The starting design is a 64-residue minibinder that lays two helices against a HAD hydrolase-like protein from Schaalia.

Target sequence: MVETPKQSLSFTCVFFDVDGTLVDSGGAVIDTFVEVLTEYRLPVPSREHLRRHVGPPLWSSLLELGTPKDMLETVIANYRSRYHERFLDPPLFEGIDQVVKDLSAAGVAMATATSKQEPLALAQLEHLGLLDHFTVVAGATPDPACTKATVLRDALARLGAAGADTSRPVLVGDRHFDIEGGRAVGVPVIGVGWGYASEGELDGADAFAADPAALSRLLLPH

Starting binder: MTEKYFKYAEEQEKKYKKLFKKISKEEGGVSSIPEARKRFKIMMRAFARQFLREYRRRRRRRRR

A model of the two together, with the target as the first chain:
């Protein structure tokens, strides 16, 4: 492996969201919504409509989808029970594994900054063969004050403590939460076009990558 | 069933974070940046493999 001088890199470290950015979890999420709404005899929208509910807080999505407030806790619990039986099933988005490998080969440090519980993110990345490329896997904590910004700050601090060059960071994500989190921390954000954002949702990003090849061109010198 | 899985995940998260803080403190002003990064990766992989083994074992028992 030839070491790439870090002064020539646009970014010295990259923070990735997981669901909707690295991992195509939307199918599992949508399947779980369909199963739960069907079991409780609630209206079941099209799969296309349900795409909007990949990423938002579960309680918010279930209310919008017609769950009565007095049933909400029960329906959430059922959803989580079903989802956690399948959370390893989602594949990587096509081409993203090559982006991660190319960044690793170029000496760019990588971490996650995900809303997923940290142990689940670790397990998922190991299952999918990507974990060795990441220096830090930062995810959500049980703290109700946990936000994308708190996870990103934690990831950045841990990456620096692990000895990575954090002088030129960037966050890569597919939802407005990533844009909000990056802004709050002072980290630029690349929005990606293959996830679960609604039209216009990523307009506030500092840059946009329509596909993993475009992302690679933004992250790596040519 | 979901509650038991979440409790397991929470317990593992606490152990991982405690270990990470210990390594960061011991390596925080340390002699080798590449060595610290290598140790973090080794520990992350070991944790993930243990978590996967337990998760898969519990998933199989619940399906019976």

The binder's second helix supplies most of the contact, covering a largely nonpolar patch formed by the target's L88, P119, L120, L122 and A123, while its arginines reach acidic residues around the rim. The first helix runs alongside, near the target's E118. Every structure and binding outcome here is computed rather than measured. Replacements always refer to the binder.

## Round 1

Binder Y5 rests on target F87, F20 lies against R158, and R45 forms salt bridges with E126 and D132. How do Y5K, F20V and R45K affect affinity?

Prediction: No discernible effect, so the starting design remains the current lead. K5 and V20 largely leave the target, and K45 keeps the D132 salt bridge. The contacts do not explain why the losses cost so little.

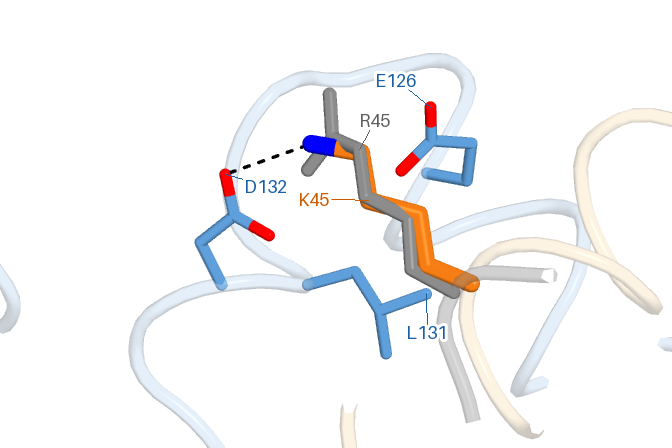
R45K beside target E126, L131 and D132, with the old side chain gray, the new one orange and the target's residues blue. In every panel, a dashed line is a polar contact in that particular model; the discussion ignores those that don't recur across predictions.

## Round 2

Binder M1 has no lasting contact, A9 grazes target P119 and L120, and M44 sits against L122 and T135. Are M1L, A9L and M44N a gain or a loss?

Prediction: Seemingly a gain, and all three carry forward. L1 stays free, L9 reaches E118 and P119, and N44 touches L122 and L131 while hydrogen bonding to the T135 backbone. Better filling at 9 and a polar anchor at 44 may both contribute.

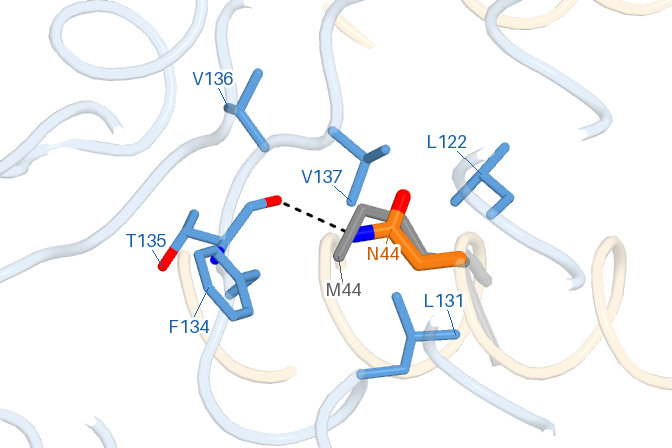
M44N among target L122, L131, F134 and T135.

## Round 3

Binder F47 covers target P119 and L122, L52 nestles among L88, A123 and E126, and R56 hydrogen bonds to H127. Do F47E, L52W and R56E make a better binder than the current lead?

Prediction: No, a far poorer one, with no reliable placement on the target. The lead stands. A charge on the nonpolar patch and a bulky ring in leucine's space are both plausible causes.

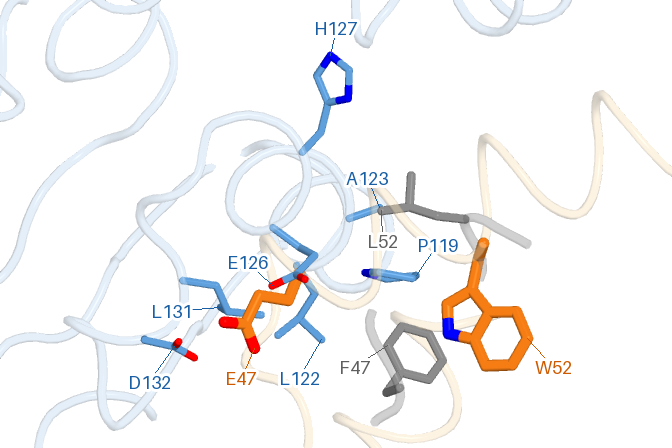
L52W and F47E laid onto the earlier pose, near target P119, L122, A123 and E126.

## Round 4

Binder K17 makes no consistent contact, and R37 leans on target A162. What do K17R and R37Q do to affinity?

Prediction: Affinity increases, and this becomes the current lead. R17 forms salt bridges with E118 and D154, despite the nearby positive R158. Q37 hydrogen bonds to T135 and touches A164. Either new polar attachment could account for the gain.

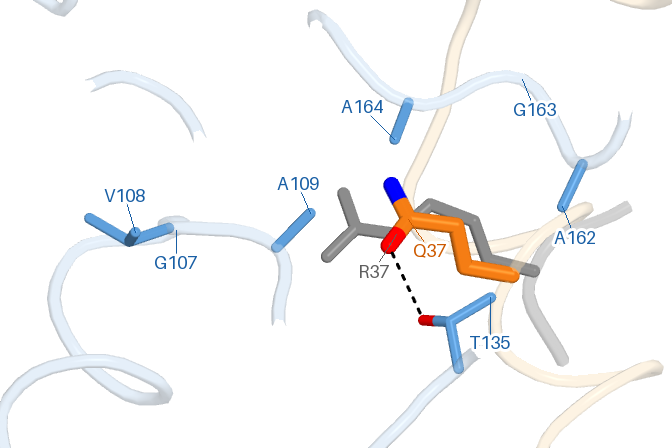
R37Q near target T135, A162 and A164.

## Round 5

Binder R17 pairs with target E118 and D154, F51 covers P119, L120 and A123, and R62 pairs with E85. Would you call R17N, F51W and R62L a gain or a loss?

Prediction: Seemingly a loss, so the lead is unchanged. N17 and L62 lose contact, and W51 trades P119 for F87. The missing salt bridges are a likely cost, though the larger ring may share the blame.

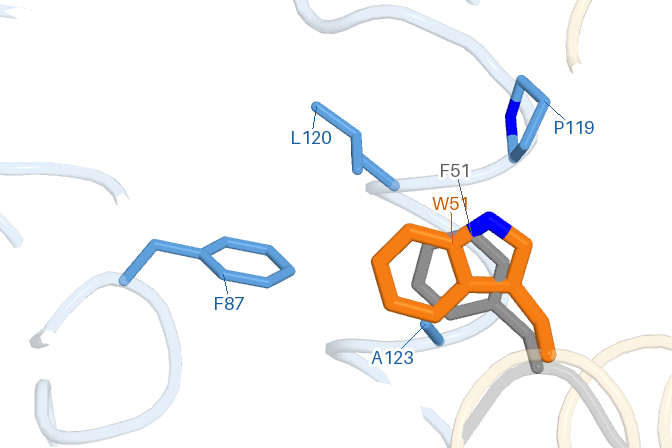
F51W among target F87, P119, L120 and A123.

## Round 6

Binder Y5 now hydrogen bonds to target H84, Q37 does so to T135, and L52 sits among L88, A123 and E126. Does the version with Y5Q, Q37L and L52K outdo the current lead?

Prediction: No, it is far poorer and is dropped. No dependable pose emerges. Lysine may put a charge where a nonpolar side chain is needed, and leucine cannot make the hydrogen bond of Q37.

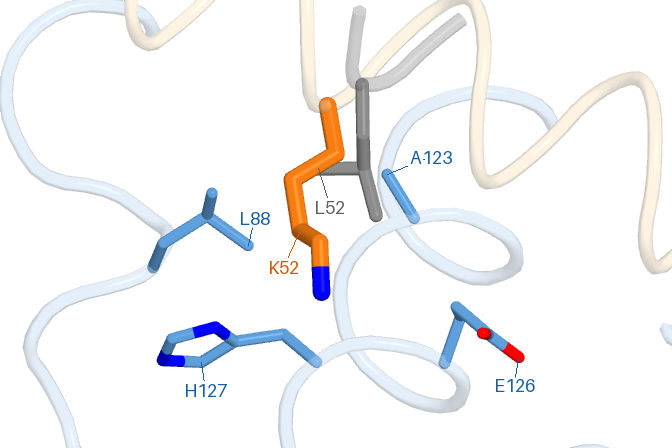
L52K near target L88, A123, E126 and H127.

## Round 7

Binder Q37 hydrogen bonds to target T135, and N44 to the backbone of F134 and T135. Y55 bonds to the H84 backbone and touches F87 and L88. How does affinity respond to Q37V, N44V and Y55D?

Prediction: Affinity decreases sharply, and the lead stays. The binder's position becomes uncertain, perhaps because valines offer no side-chain hydrogen bonds and aspartate lacks tyrosine's reach and ring.

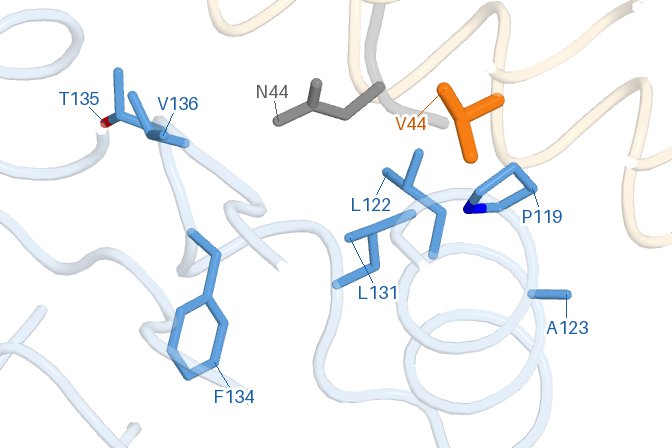
N44V laid onto the earlier pose, near target L122, L131, F134 and T135.

## Round 8

Binder Y16 lies against target E118, L122 and V137, hydrogen bonding to the V137 backbone. R59 forms a salt bridge with E85 and bonds to its backbone. Are Y16E and R59K a gain or a loss?

Prediction: Seemingly a loss, and neither is kept. E16 gives up the tyrosine's contacts and brings its negative charge near E118, which probably hurts. K59 retains only the backbone bond.

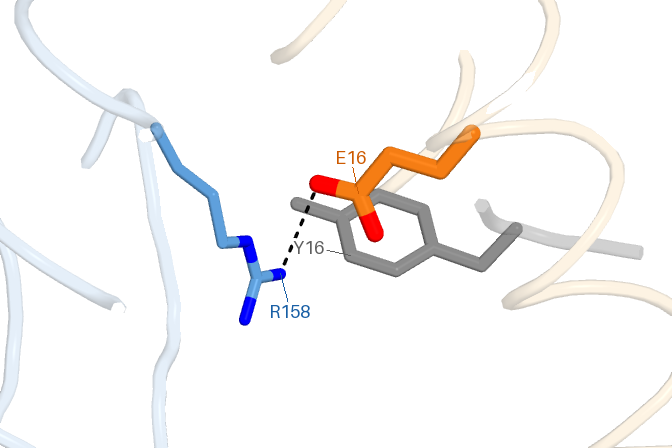
Y16E with target R158, the old binder laid onto the new pose.

## Round 9

Binder S32 makes a backbone-to-backbone hydrogen bond with target G163, K41 lies along D132 through T135, and N44 bonds to the F134 and T135 backbone. Do S32H, K41L and N44D improve on the current lead?

Prediction: No, this binder is far poorer, with no trustworthy docking, and the lead holds. Aspartate matches asparagine's size but cannot donate a hydrogen bond, and its charge may be unwelcome beside L122. The other replacements could also matter.

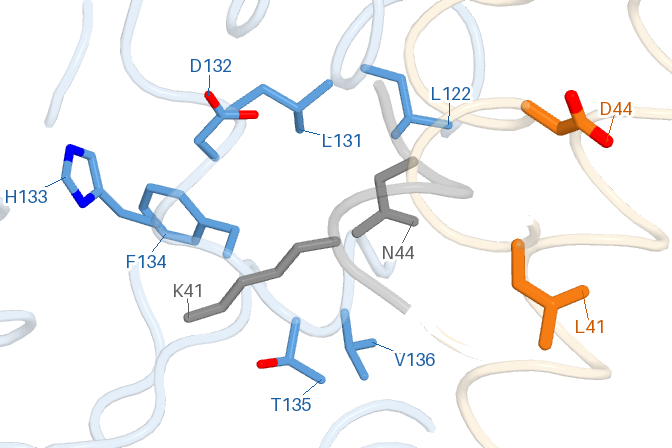
N44D and K41L laid onto the earlier pose, near target L122, D132, F134 and T135.

## Round 10

Binder F51 covers target P119, L120 and A123, while R59 pairs with E85. What is the effect of F51L and R59F on affinity?

Prediction: None discernible, so the lead is retained. L51 touches P119 and L122, and F59 rests against H84 and E85. Leucine appears to be an adequate nonpolar substitute, and the salt bridge at 59 seems dispensable here.

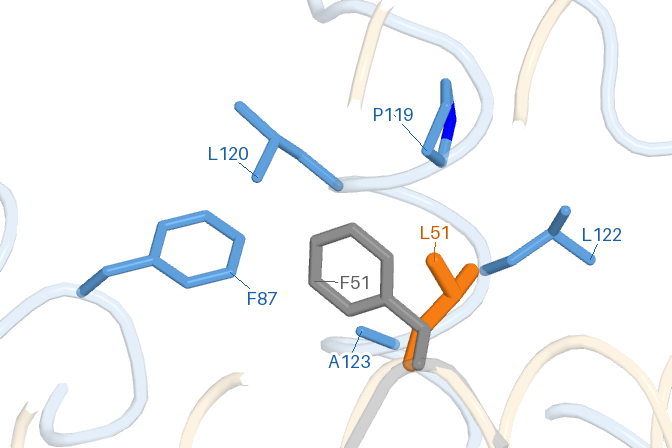
F51L among target P119, L120, L122 and A123.

## Round 11

Binder R17 pairs with target E118 and D154, and Q37 hydrogen bonds to T135. Do R17Q and Q37L amount to a gain or a loss?

Prediction: Seemingly a large loss, and both are discarded. Q17 loses contact, while L37 touches T135, A162 and A164 without a hydrogen bond. This suggests that the polar links from round 4 matter, although their shares cannot be separated.

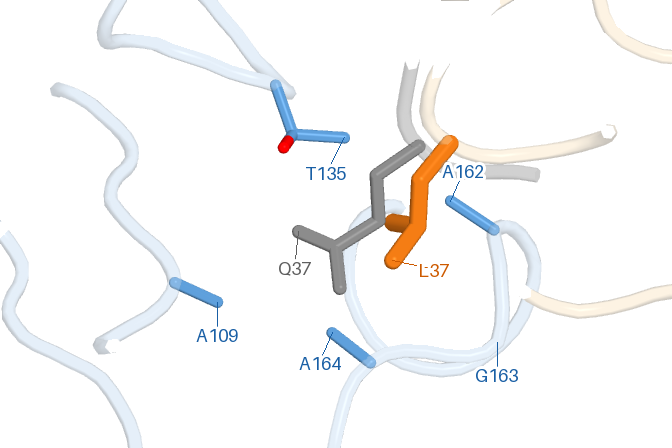
Q37L near target T135, A162 and A164.

## Round 12

Binder F6 rests on target R80, while S24 and A36 only brush A161 and A162, respectively. Is the variant with F6E, S24T and A36N better than the current lead?

Prediction: Yes, it is the better binder and takes the lead. E6 hydrogen bonds to Q117, T24 settles against A161, and N36 still only brushes A162. The new bond and threonine's extra methyl group are plausible contributors.

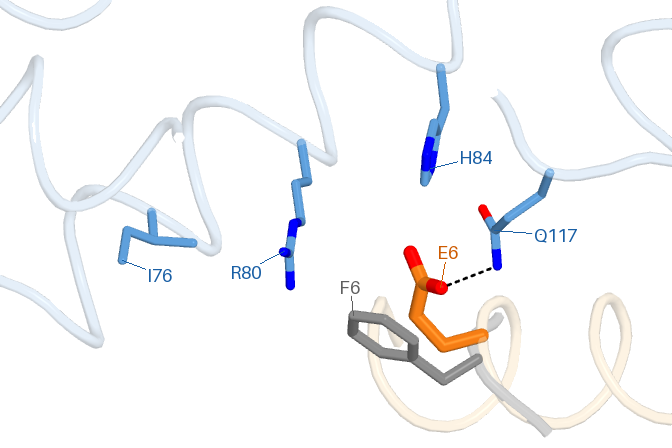
F6E near target R80, H84 and Q117.

## Round 13

Binder E10 touches target P142. Y16 bonds to the backbone of V137, and N44 to that of F134 and T135. How do E10F, Y16R and N44D change affinity?

Prediction: Affinity decreases greatly, leaving the lead in place. F10 loses contact, R16 sits near the like-charged R158, and D44 keeps only L122. With either charge at 16 accompanying a loss, tyrosine's ring and hydroxyl seem better suited there.

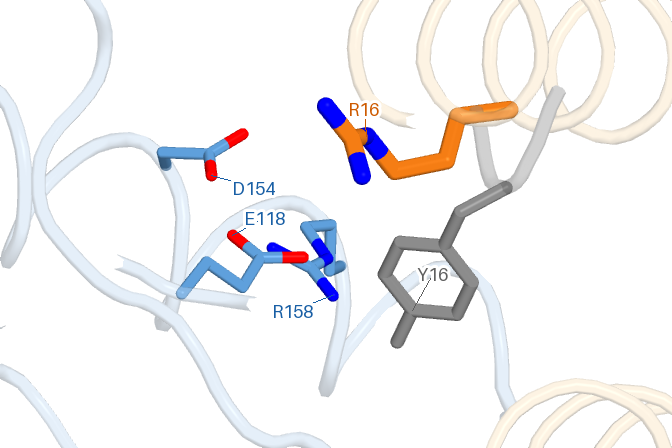
Y16R near target E118, D154 and R158, the old binder laid onto the new pose.

## Round 14

Binder Y16 spans target E118, L122 and V137, and A48 sits against L122 and E126. Would Y16S and A48L be a gain or a loss?

Prediction: Seemingly a large loss, with no convincing bound arrangement. The lead stands. Serine is probably too short to replace tyrosine, and leucine may overcrowd a spot where the helix passes close to the target.

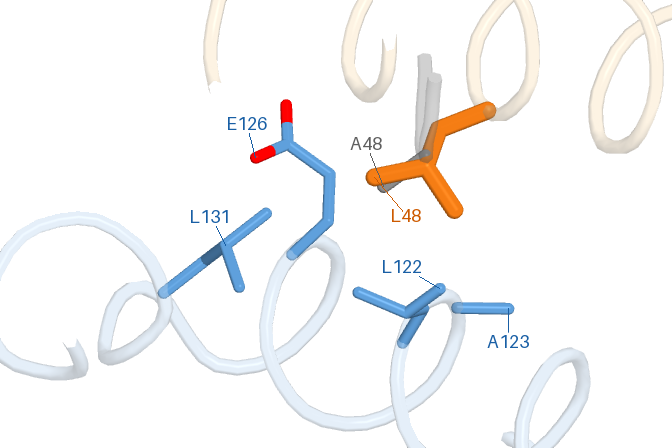
A48L near target L122, A123, E126 and L131.

## Round 15

Binder T2 skims target A77 and S81, L9 touches Q117 and L120, and E13 rests on P119 near the like-charged E118. Do T2S, L9V and E13L give a better binder?

Prediction: No, a poorer one, which is set aside. S2 changes little, V9 shifts to P119, and L13 touches E118, P119, T141 and P142. Y16, however, loses its hold on V137, which may outweigh the removal of a charge clash.

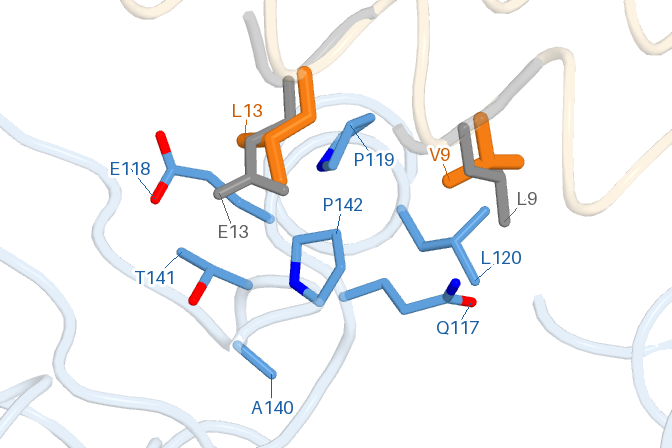
E13L and L9V near target Q117, E118, P119 and P142.

## Round 16

Binder E6 hydrogen bonds to target Q117, S32 grazes G163 through D165, and R49 lies against E126. What happens to affinity with E6N, S32K and R49Y?

Prediction: Affinity decreases sharply, so none is kept. All three new residues lack lasting contact. Asparagine may be too short to reach Q117, and tyrosine removes a positive charge beside E126, but these small losses do not fully explain the drop.

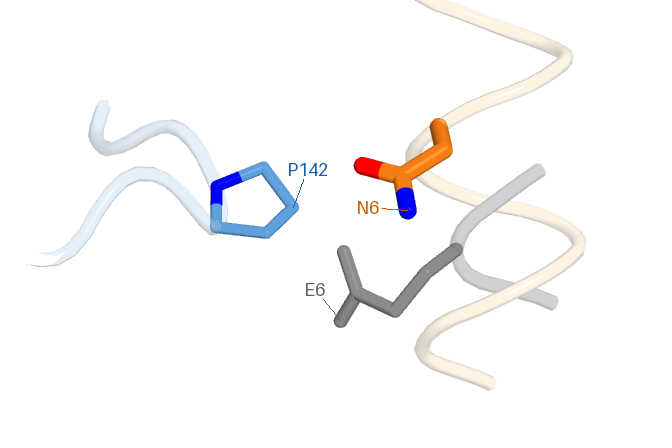
E6N with target P142, the old binder laid onto the new pose.

## What this target wants

The best design is that of round 12, carrying M1L, F6E, A9L, K17R, S24T, A36N, R37Q and M44N. It is predicted to bind far better than the start, with a confidently modelled interface.

Final binder: LTEKYEKYLEEQEKKYRKLFKKITKEEGGVSSIPENQKRFKIMNRAFARQFLREYRRRRRRRRR

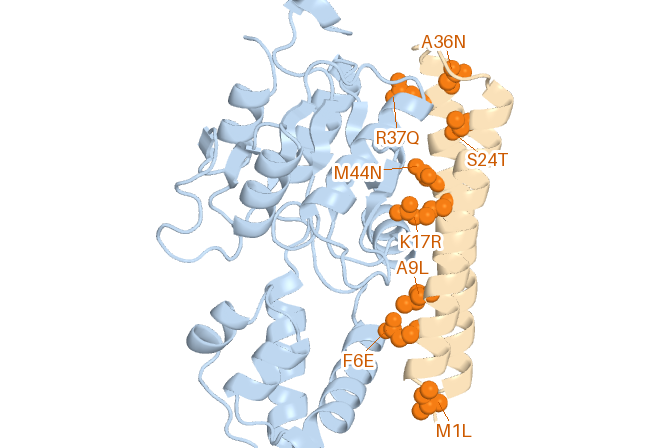
The final complex, with the target pale blue, the binder pale orange and side chains that differ from the start as orange spheres.

Since replacements came in groups, each preference is an inference. The predictions favor a nonpolar center, with binder F47, L52 and phenylalanine or leucine at 51 covering the target surface around P119, L122 and A123. They also favor a small residue at 48, with L9 and Y55 at the flanks.

Around that center, they favor neutral hydrogen bonders: binder Y16 for the target's V137 backbone, N44 for the F134 and T135 backbone, and Q37 for T135. At the rim, they favor R17 facing target E118 and D154, a positive residue at 45 near D132, and E6 reaching Q117. Position 59 seems more forgiving.

The predictions argue against charges at 16, 44, 47, 52 or 55, extra bulk at 48 or 52, and purely nonpolar side chains at 37.